# Fitting a nanobody to a charged helical surface

A surface that mixes charged and nonpolar side chains poses two chemical problems at once: a binder must cover the greasy groups, yet compensate the charges for the water they lose. The target here, a bacterial nucleic acid-binding protein, presented such a site, built mostly from helices. The structures and the changes in binding described below were all calculated, and none was measured.

Target sequence: MRIIVSDSSCLIDLHKARLHLDVLTLPFTFVVPQPLYDRELLSIPPREREMMVARGMQVQRLTGEETQRAQDYANRFLPLAVYDCFALVLAEVNDNSMLLTGDGNLRKVAEGHDVETHGVLWAVDQMEAHTEISVRVLLDALQLYEKDPMVWLPAAELRRRIKALERRLYD

Starting nanobody: EVKLVESGGGLVQPGGSLRLSCAASGSISSFYVMGWYRQTPGKQRDLVADILSNGTTFYGDSVKGRFTISRDNTKNTVYLQMNSLKPEDTAVYYCYGIDIVSNEYWGQGTQVTVSS

Predicted structure:
Amino acid sequence: MRIIVSDSSCLIDLHKARLHLDVLTLPFTFVVPQPLYDRELLSIPPREREMMVARGMQVQRLTGEETQRAQDYANRFLPLAVYDCFALVLAEVNDNSMLLTGDGNLRKVAEGHDVETHGVLWAVDQMEAHTEISVRVLLDALQLYEKDPMVWLPAAELRRRIKALERRLYD
Amino acid sequence: EVKLVESGGGLVQPGGSLRLSCAASGSISSFYVMGWYRQTPGKQRDLVADILSNGTTFYGDSVKGRFTISRDNTKNTVYLQMNSLKPEDTAVYYCYGIDIVSNEYWGQGTQVTVSS
């Protein structure tokens, strides 16, 4: 099963739309770095984080060598902080993996290291295609993202998906 | 405010069945997840089963194949059908729900005892 290493930004956005449990029904193994789980997912209540782990989300520790690599990346690739780089390092060391992030700077660096990278809109597309989630639920999620100034998504790509789902709902 | 009230607990012999019900005082359509935890004395609550608003179910490993969760939005009720009960299923069973803004709701618990 292919591995998705996620940074905190995508998991937080999925939680805002109440898709964080549903996304784990996709045929992927979700992995989050231990430091991000412990320190950056605090907006996700502890019980809901436990439910994500119960559904197969894995919390992966970094070795000392992997932690040092993340620090080296953060020193080399400003403005990335070391926490941003933990997910990239884990995507590099896990075979058959991809990186899930909403950070454009992290995406550019990851692509330069031949790491396949996707954002939360891709995850929504996967849920539309591969889960039993209703069109109404997905549409409501995307409309919530459109209205939330703290969720940074490409406006044209978001609007296109909203219109497509509206058409499906009212056909 | 929504309240959750469990019923259906009791004493049953090994191999028997029980059906737990969790009635909500308001609409359960606003809950993202509803389900059941259980607790034995001196231990943390364990997730037994839950059901998402889209109907997707999840079961703990110790109950897979024996327990079935369902919801009936018209009765504002969640059910746990418990078959092939074992002594290790003895616990207080708590209904719970999480609404769309992440508020947690808990019932008062109902005792299930599986004993000869």

Residues are numbered sequentially along each chain, without an antibody numbering scheme. Each variant was compared with its parent, the best design up to that point.

## 1. N54L

Asn54, in the nanobody's CDR2 loop, hydrogen-bonded to target Asp22. With leucine in its place, predicted binding was weaker. Leu54 touched target Val137, but the hydrogen bond disappeared, as did the contact of binder Tyr37 with target Arg47. The nonpolar gain apparently did not repay these losses.

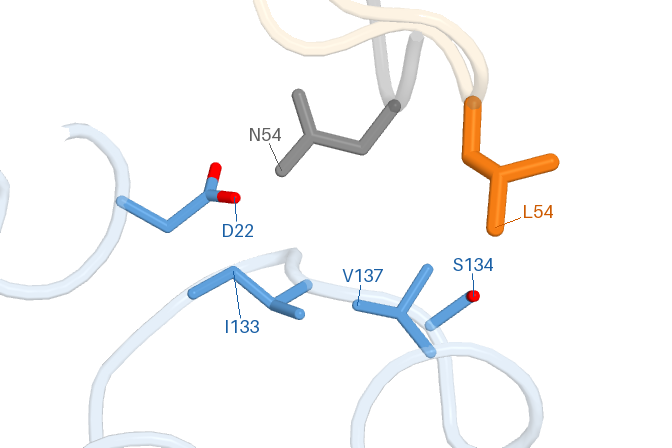
N54L near target Asp22, Ser134 and Val137, with the old side chain gray, the new one orange and target residues blue. In every panel, a dashed line is a polar contact in that particular model; the description keeps to bonds found in a majority of the models.

## 2. N54G, T56S

Asn54 again gave up its bond to target Asp22, while Thr56, which only grazed target Asp22 and Thr25, became serine. The modelled interface improved, and this variant became the parent. Gly54 formed a backbone-to-backbone hydrogen bond with target Ser134, and binder Leu52 gained contact with Asp22. Ser56 remained peripheral. Glycine may have let the main chains approach, although neither mutation was tested alone.

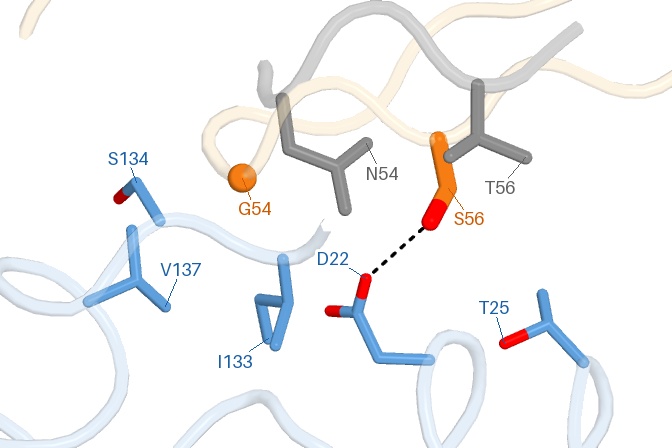
N54G and T56S beside target Asp22, Thr25 and Ser134.

## 3. Y32F, D50Y, L52D

In CDR1, Tyr32 lay against target Arg18 and His20 and hydrogen-bonded to His20 and Glu48. In CDR2, Asp50 formed a salt bridge with target Arg55, and Leu52 covered target Leu21 and Asp22. Replacing all three greatly reduced predicted binding.

Phe32 lacked the hydrogen bonds, Tyr50 reached target Leu21, Met51 and Arg55, and the Gly54 backbone bond was lost. Asp52 took over the salt bridge but sat close to Asp22, so charge repulsion probably contributed.

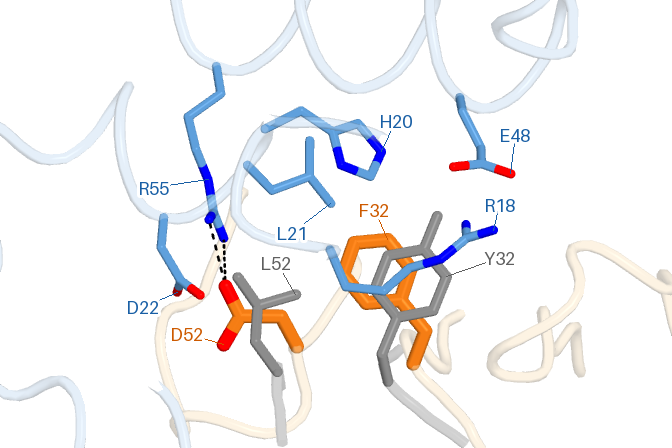
Y32F and L52D among target Arg18, His20, Asp22 and Arg55.

## 4. V33I, S53R, G54E

Val33 brushed target Leu21 and Met51, Ser53 brushed target Val137, and Gly54 held the backbone of target Ser134. The calculation strongly disfavored this variant. Ile33 met Met51, but Arg53 made only glancing contacts and Glu54 found no lasting partner. Binder Glu104 also lost its salt bridge with target Arg47. Giving up the glycine's backbone bond was a plausible cost.

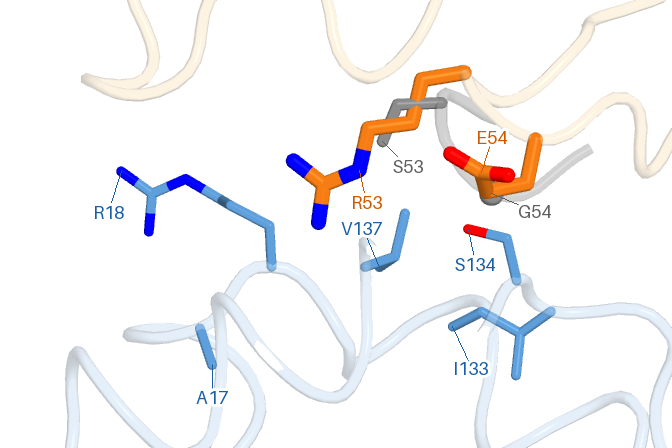
G54E and S53R near target Arg18, Ser134 and Val137.

## 5. D50Y, L52N, I98L

Asp50 paired with target Arg55, Leu52 covered target Leu21 and Asp22, and Ile98 in CDR3 rested on target Glu48 and Met51. On their replacement, the modelled interface deteriorated. Tyr50 hydrogen-bonded to Arg55 and Asn52 to Asp22, but Leu98 missed Met51 and the Gly54 backbone bond vanished. The new interactions seemingly fell short of the salt bridge and packing they displaced.

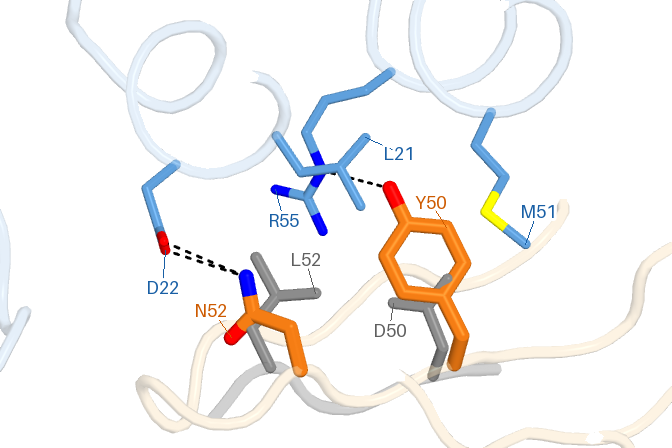
D50Y and L52N with target Leu21, Asp22, Met51 and Arg55.

## 6. Y32F, F58L, Y96K

These mutations changed the binder's aromatic residues: Tyr32, bonded to target His20 and Glu48; Phe58, lying on target Ala54 and Arg55; and Tyr96, against target Met51. Predicted binding was much weaker. Leu58 kept the same neighbors, whereas Phe32 packed without hydrogen bonds and Gly54 lost its bond. Lys96 left Met51 and lay near target Arg47, probably a repulsive pairing.

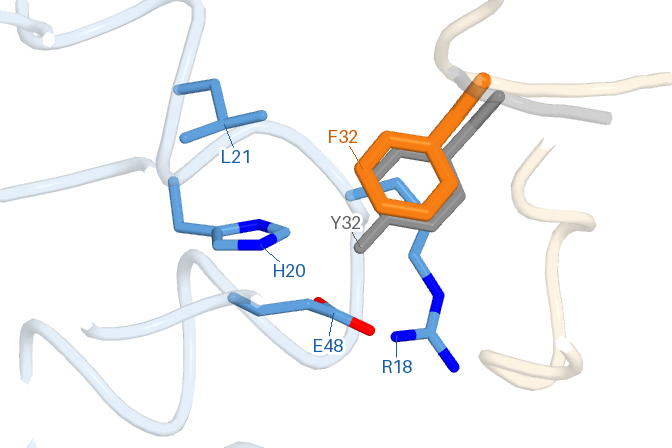
Y32F among target Arg18, His20, Leu21 and Glu48.

## 7. G54F, F58K

Gly54, bonded to target Ser134, received a ring, while Phe58, on target Ala54 and Arg55, lost one. The modelled interface deteriorated sharply. Phe54 contacted target Asp22, Glu132 and Ile133, and Lys58 hydrogen-bonded to the backbone of target Ala54. Together these apparently could not replace the main-chain pairing and the cover over Arg55.

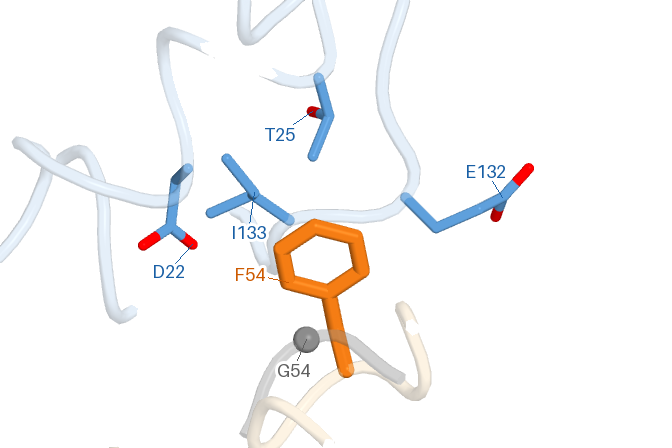
G54F near target Asp22, Glu132 and Ile133, with the old binder superimposed on the new pose.

## 8. S53E

Ser53 made only slight contact with target Val137. With glutamate there, predicted binding was essentially unchanged, and the parent was retained. Glu53 had no persistent target partner, although binder Tyr32 gained a hydrogen bond to target Asp22. The carboxylate probably stayed in water, at little cost or benefit.

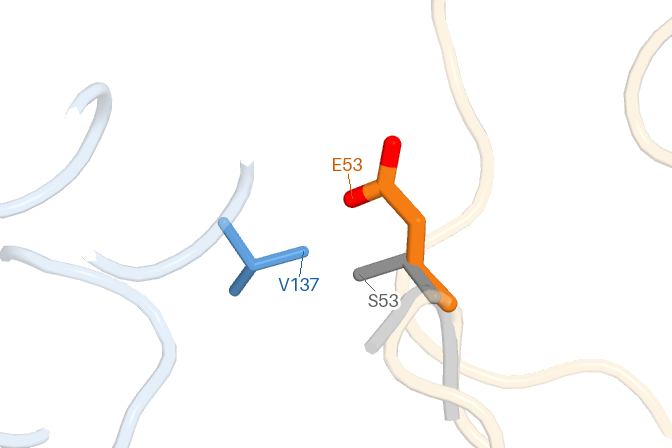
S53E beside target Val137.

## 9. S53Y, F58H, Y96G

Ser53 skirted target Val137, Phe58 covered target Ala54 and Arg55, and Tyr96 leaned on target Met51. This combination was heavily disfavored by the calculation. Tyr53 reached Val137, and His58 touched Arg55 while bonding to the Ala54 backbone. Gly96, however, made no stable contact, and the Gly54 bond was lost. Removing the ring at position 96 may have left a gap.

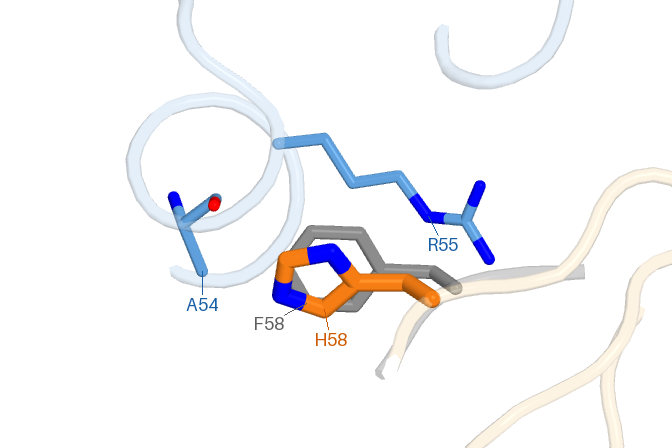
F58H against target Ala54 and Arg55.

## 10. L52V, F58E, E104Y

Leu52 sat on target Leu21 and Asp22, Phe58 on target Ala54 and Arg55, and Glu104 formed a salt bridge with target Arg47. Predicted binding was far weaker after their replacement. The complex could not be modelled reliably, so no new contacts were available to explain the result.

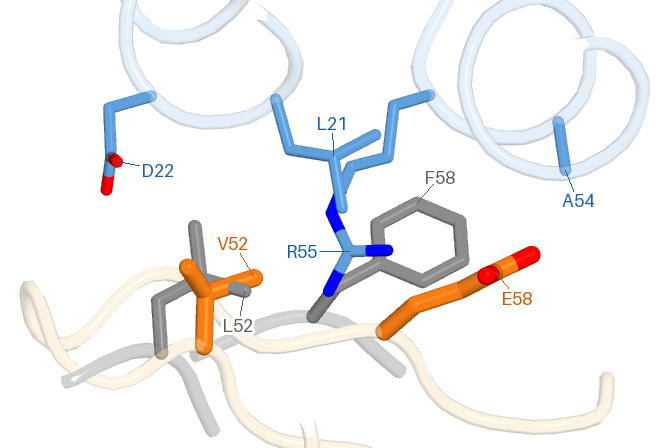
L52V and F58E with target Leu21, Asp22, Ala54 and Arg55.

## 11. Y32W, L52F, S102P

Tyr32, against target Arg18 and His20, and Leu52, against target Leu21 and Asp22, were both enlarged. Proline replaced Ser102, which hydrogen-bonded to target Arg18 and Glu48 and touched Pro45. The modelled interface deteriorated markedly. Trp32 and Phe52 packed more widely, the latter reaching target Thr25, but Pro102 scarcely met Glu48. Added bulk apparently did not compensate for the serine's lost hydrogen bonds.

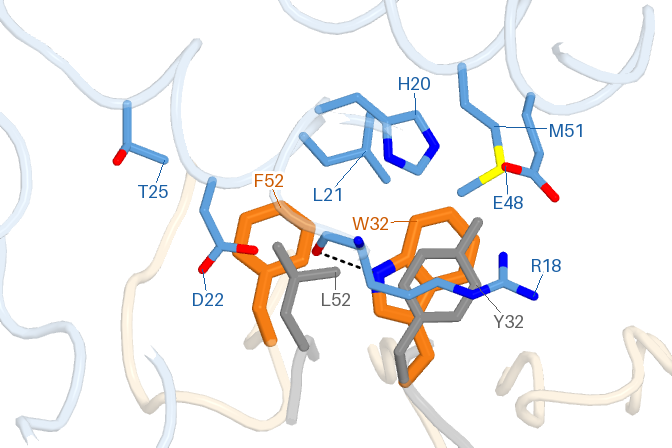
Y32W and L52F among target Arg18, His20, Leu21, Asp22 and Thr25.

## 12. S53L

Ser53, at the edge of contact with target Val137, became leucine. Predicted binding was stronger, and the mutation was carried forward. Leu53 settled against Val137, probably burying nonpolar surface. Binder Tyr32 also gained a bond to target Asp22, but that had appeared with S53E to no advantage, making the packing the likelier cause.

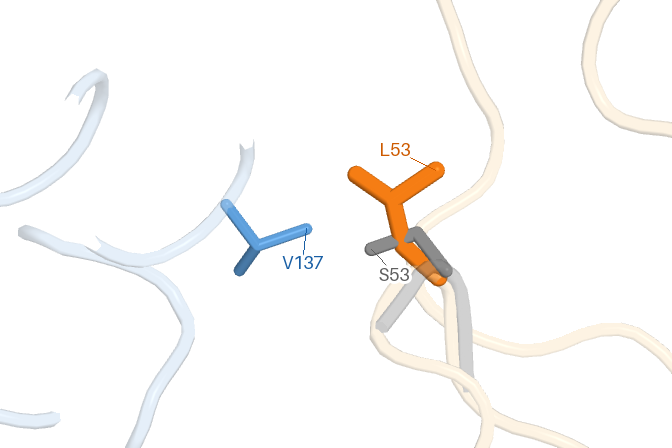
S53L beside target Val137.

## 13. L52V, I98F, I100R

Leu52 touched target Leu21 and Asp22, Ile98 touched target Glu48 and Met51, and the backbone of Ile100 bonded to target Arg18. In this variant, predicted binding was greatly reduced. Arg100 kept the backbone bond, but Val52 lost Asp22, and Phe98 exchanged Glu48 for target Arg47. Binder Tyr32 also changed hydrogen-bond partners. A poorer fit at position 52 or 98 may have been responsible.

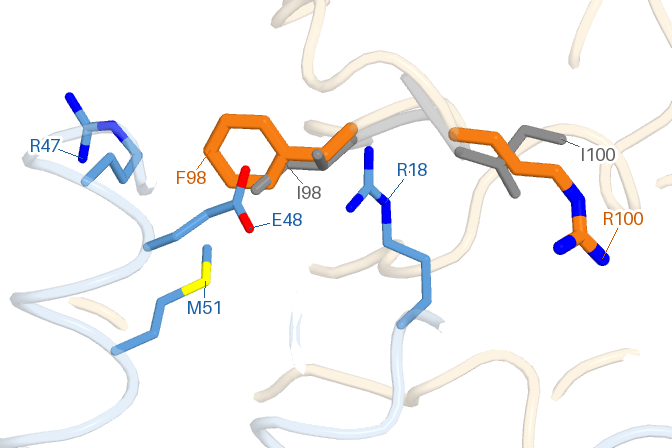
I98F and I100R near target Arg18, Arg47, Glu48 and Met51.

## 14. V33E, L52T, I100R

Val33 hardly reached target Leu21 and Met51, Leu52 covered target Leu21 and Asp22, and Ile100 bonded through its backbone to target Arg18. The calculation favored this variant, which became the parent.

Glu33 formed a salt bridge with Arg18 and touched Leu21, despite lying near the like charge of target Glu48. Thr52 preserved the packing and added a hydrogen bond to Asp22, while Arg100 lay against target Leu144. Elsewhere on the binder, Ser56 gained bonds to target Asp22 and Arg55, and Tyr32 lost contacts. The new polar network probably outweighed the losses, though no single mutation could be credited.

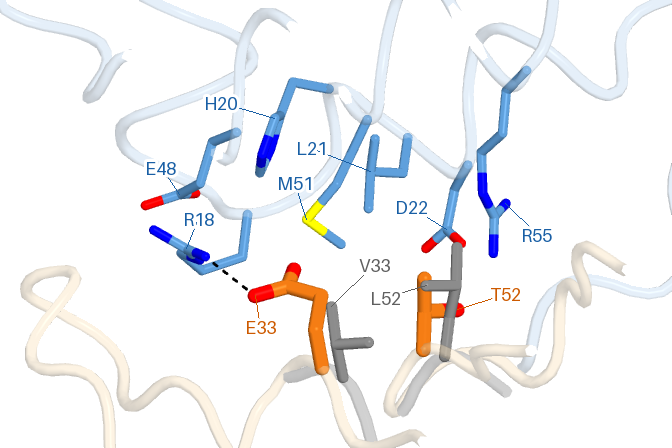
L52T and V33E among target Arg18, Leu21, Asp22 and Glu48.

## 15. F58W, S102A

Phe58 rested on target Ala54 and Arg55, and Ser102 now hydrogen-bonded to target His15, Arg18 and Glu48. Mutating both left predicted binding much weaker. Trp58 kept its neighbors and added target Met51, whereas Ala102 merely grazed Arg18. As in variant 11, the missing hydroxyl was a likely cost, although the larger ring may also have fitted poorly.

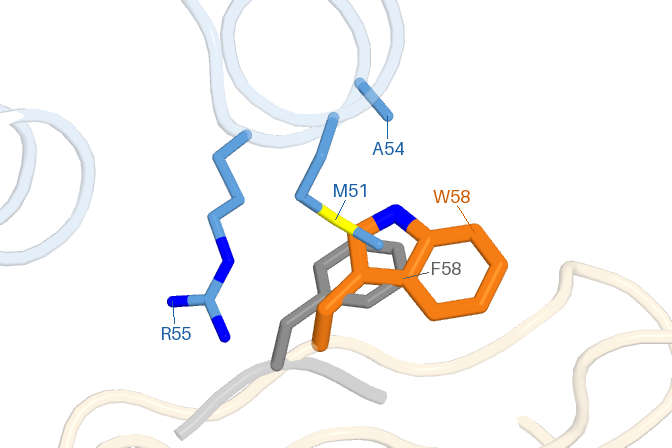
F58W against target Met51, Ala54 and Arg55.

## What the target wants from a binder

Variant 14 was the best design, with far stronger predicted binding than the starting nanobody and a confidently modelled interface. It carried V33E, L52T, S53L, N54G, T56S and I100R.

Final sequence: EVKLVESGGGLVQPGGSLRLSCAASGSISSFYEMGWYRQTPGKQRDLVADITLGGSTFYGDSVKGRFTISRDNTKNTVYLQMNSLKPEDTAVYYCYGIDRVSNEYWGQGTQVTVSS

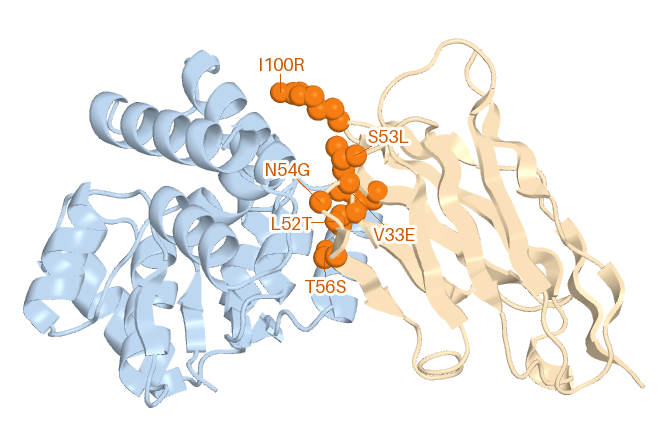
The final complex, with the target pale blue, the binder pale orange and side chains that differ from the start as orange spheres.

The predictions favored acidic partners for the target's arginines: binder Glu33 for Arg18, Asp50 for Arg55 and Glu104 for Arg47, the last supported by framework Tyr37 and Trp106. Small hydroxyl side chains completed the network, with Thr52 and Ser56 bonding to target Asp22, and Ser102 to target His15, Arg18 and Glu48.

They also favored glycine at binder position 54, against the backbone of target Ser134, and fitted nonpolar cover elsewhere: Leu53 on target Val137, Phe58 on target Ala54 and Arg55, and Tyr96 and Ile98 on target Met51.

Disfavored variants put bulk at binder position 54, an acid at 52 or a base at 96, or replaced Phe58 or Ser102. Most of this evidence came from combined mutations, so it supported the overall pattern more firmly than any single rule. Larger side chains often touched more of the target, but seldom improved predicted binding when established polar contacts were lost along the way.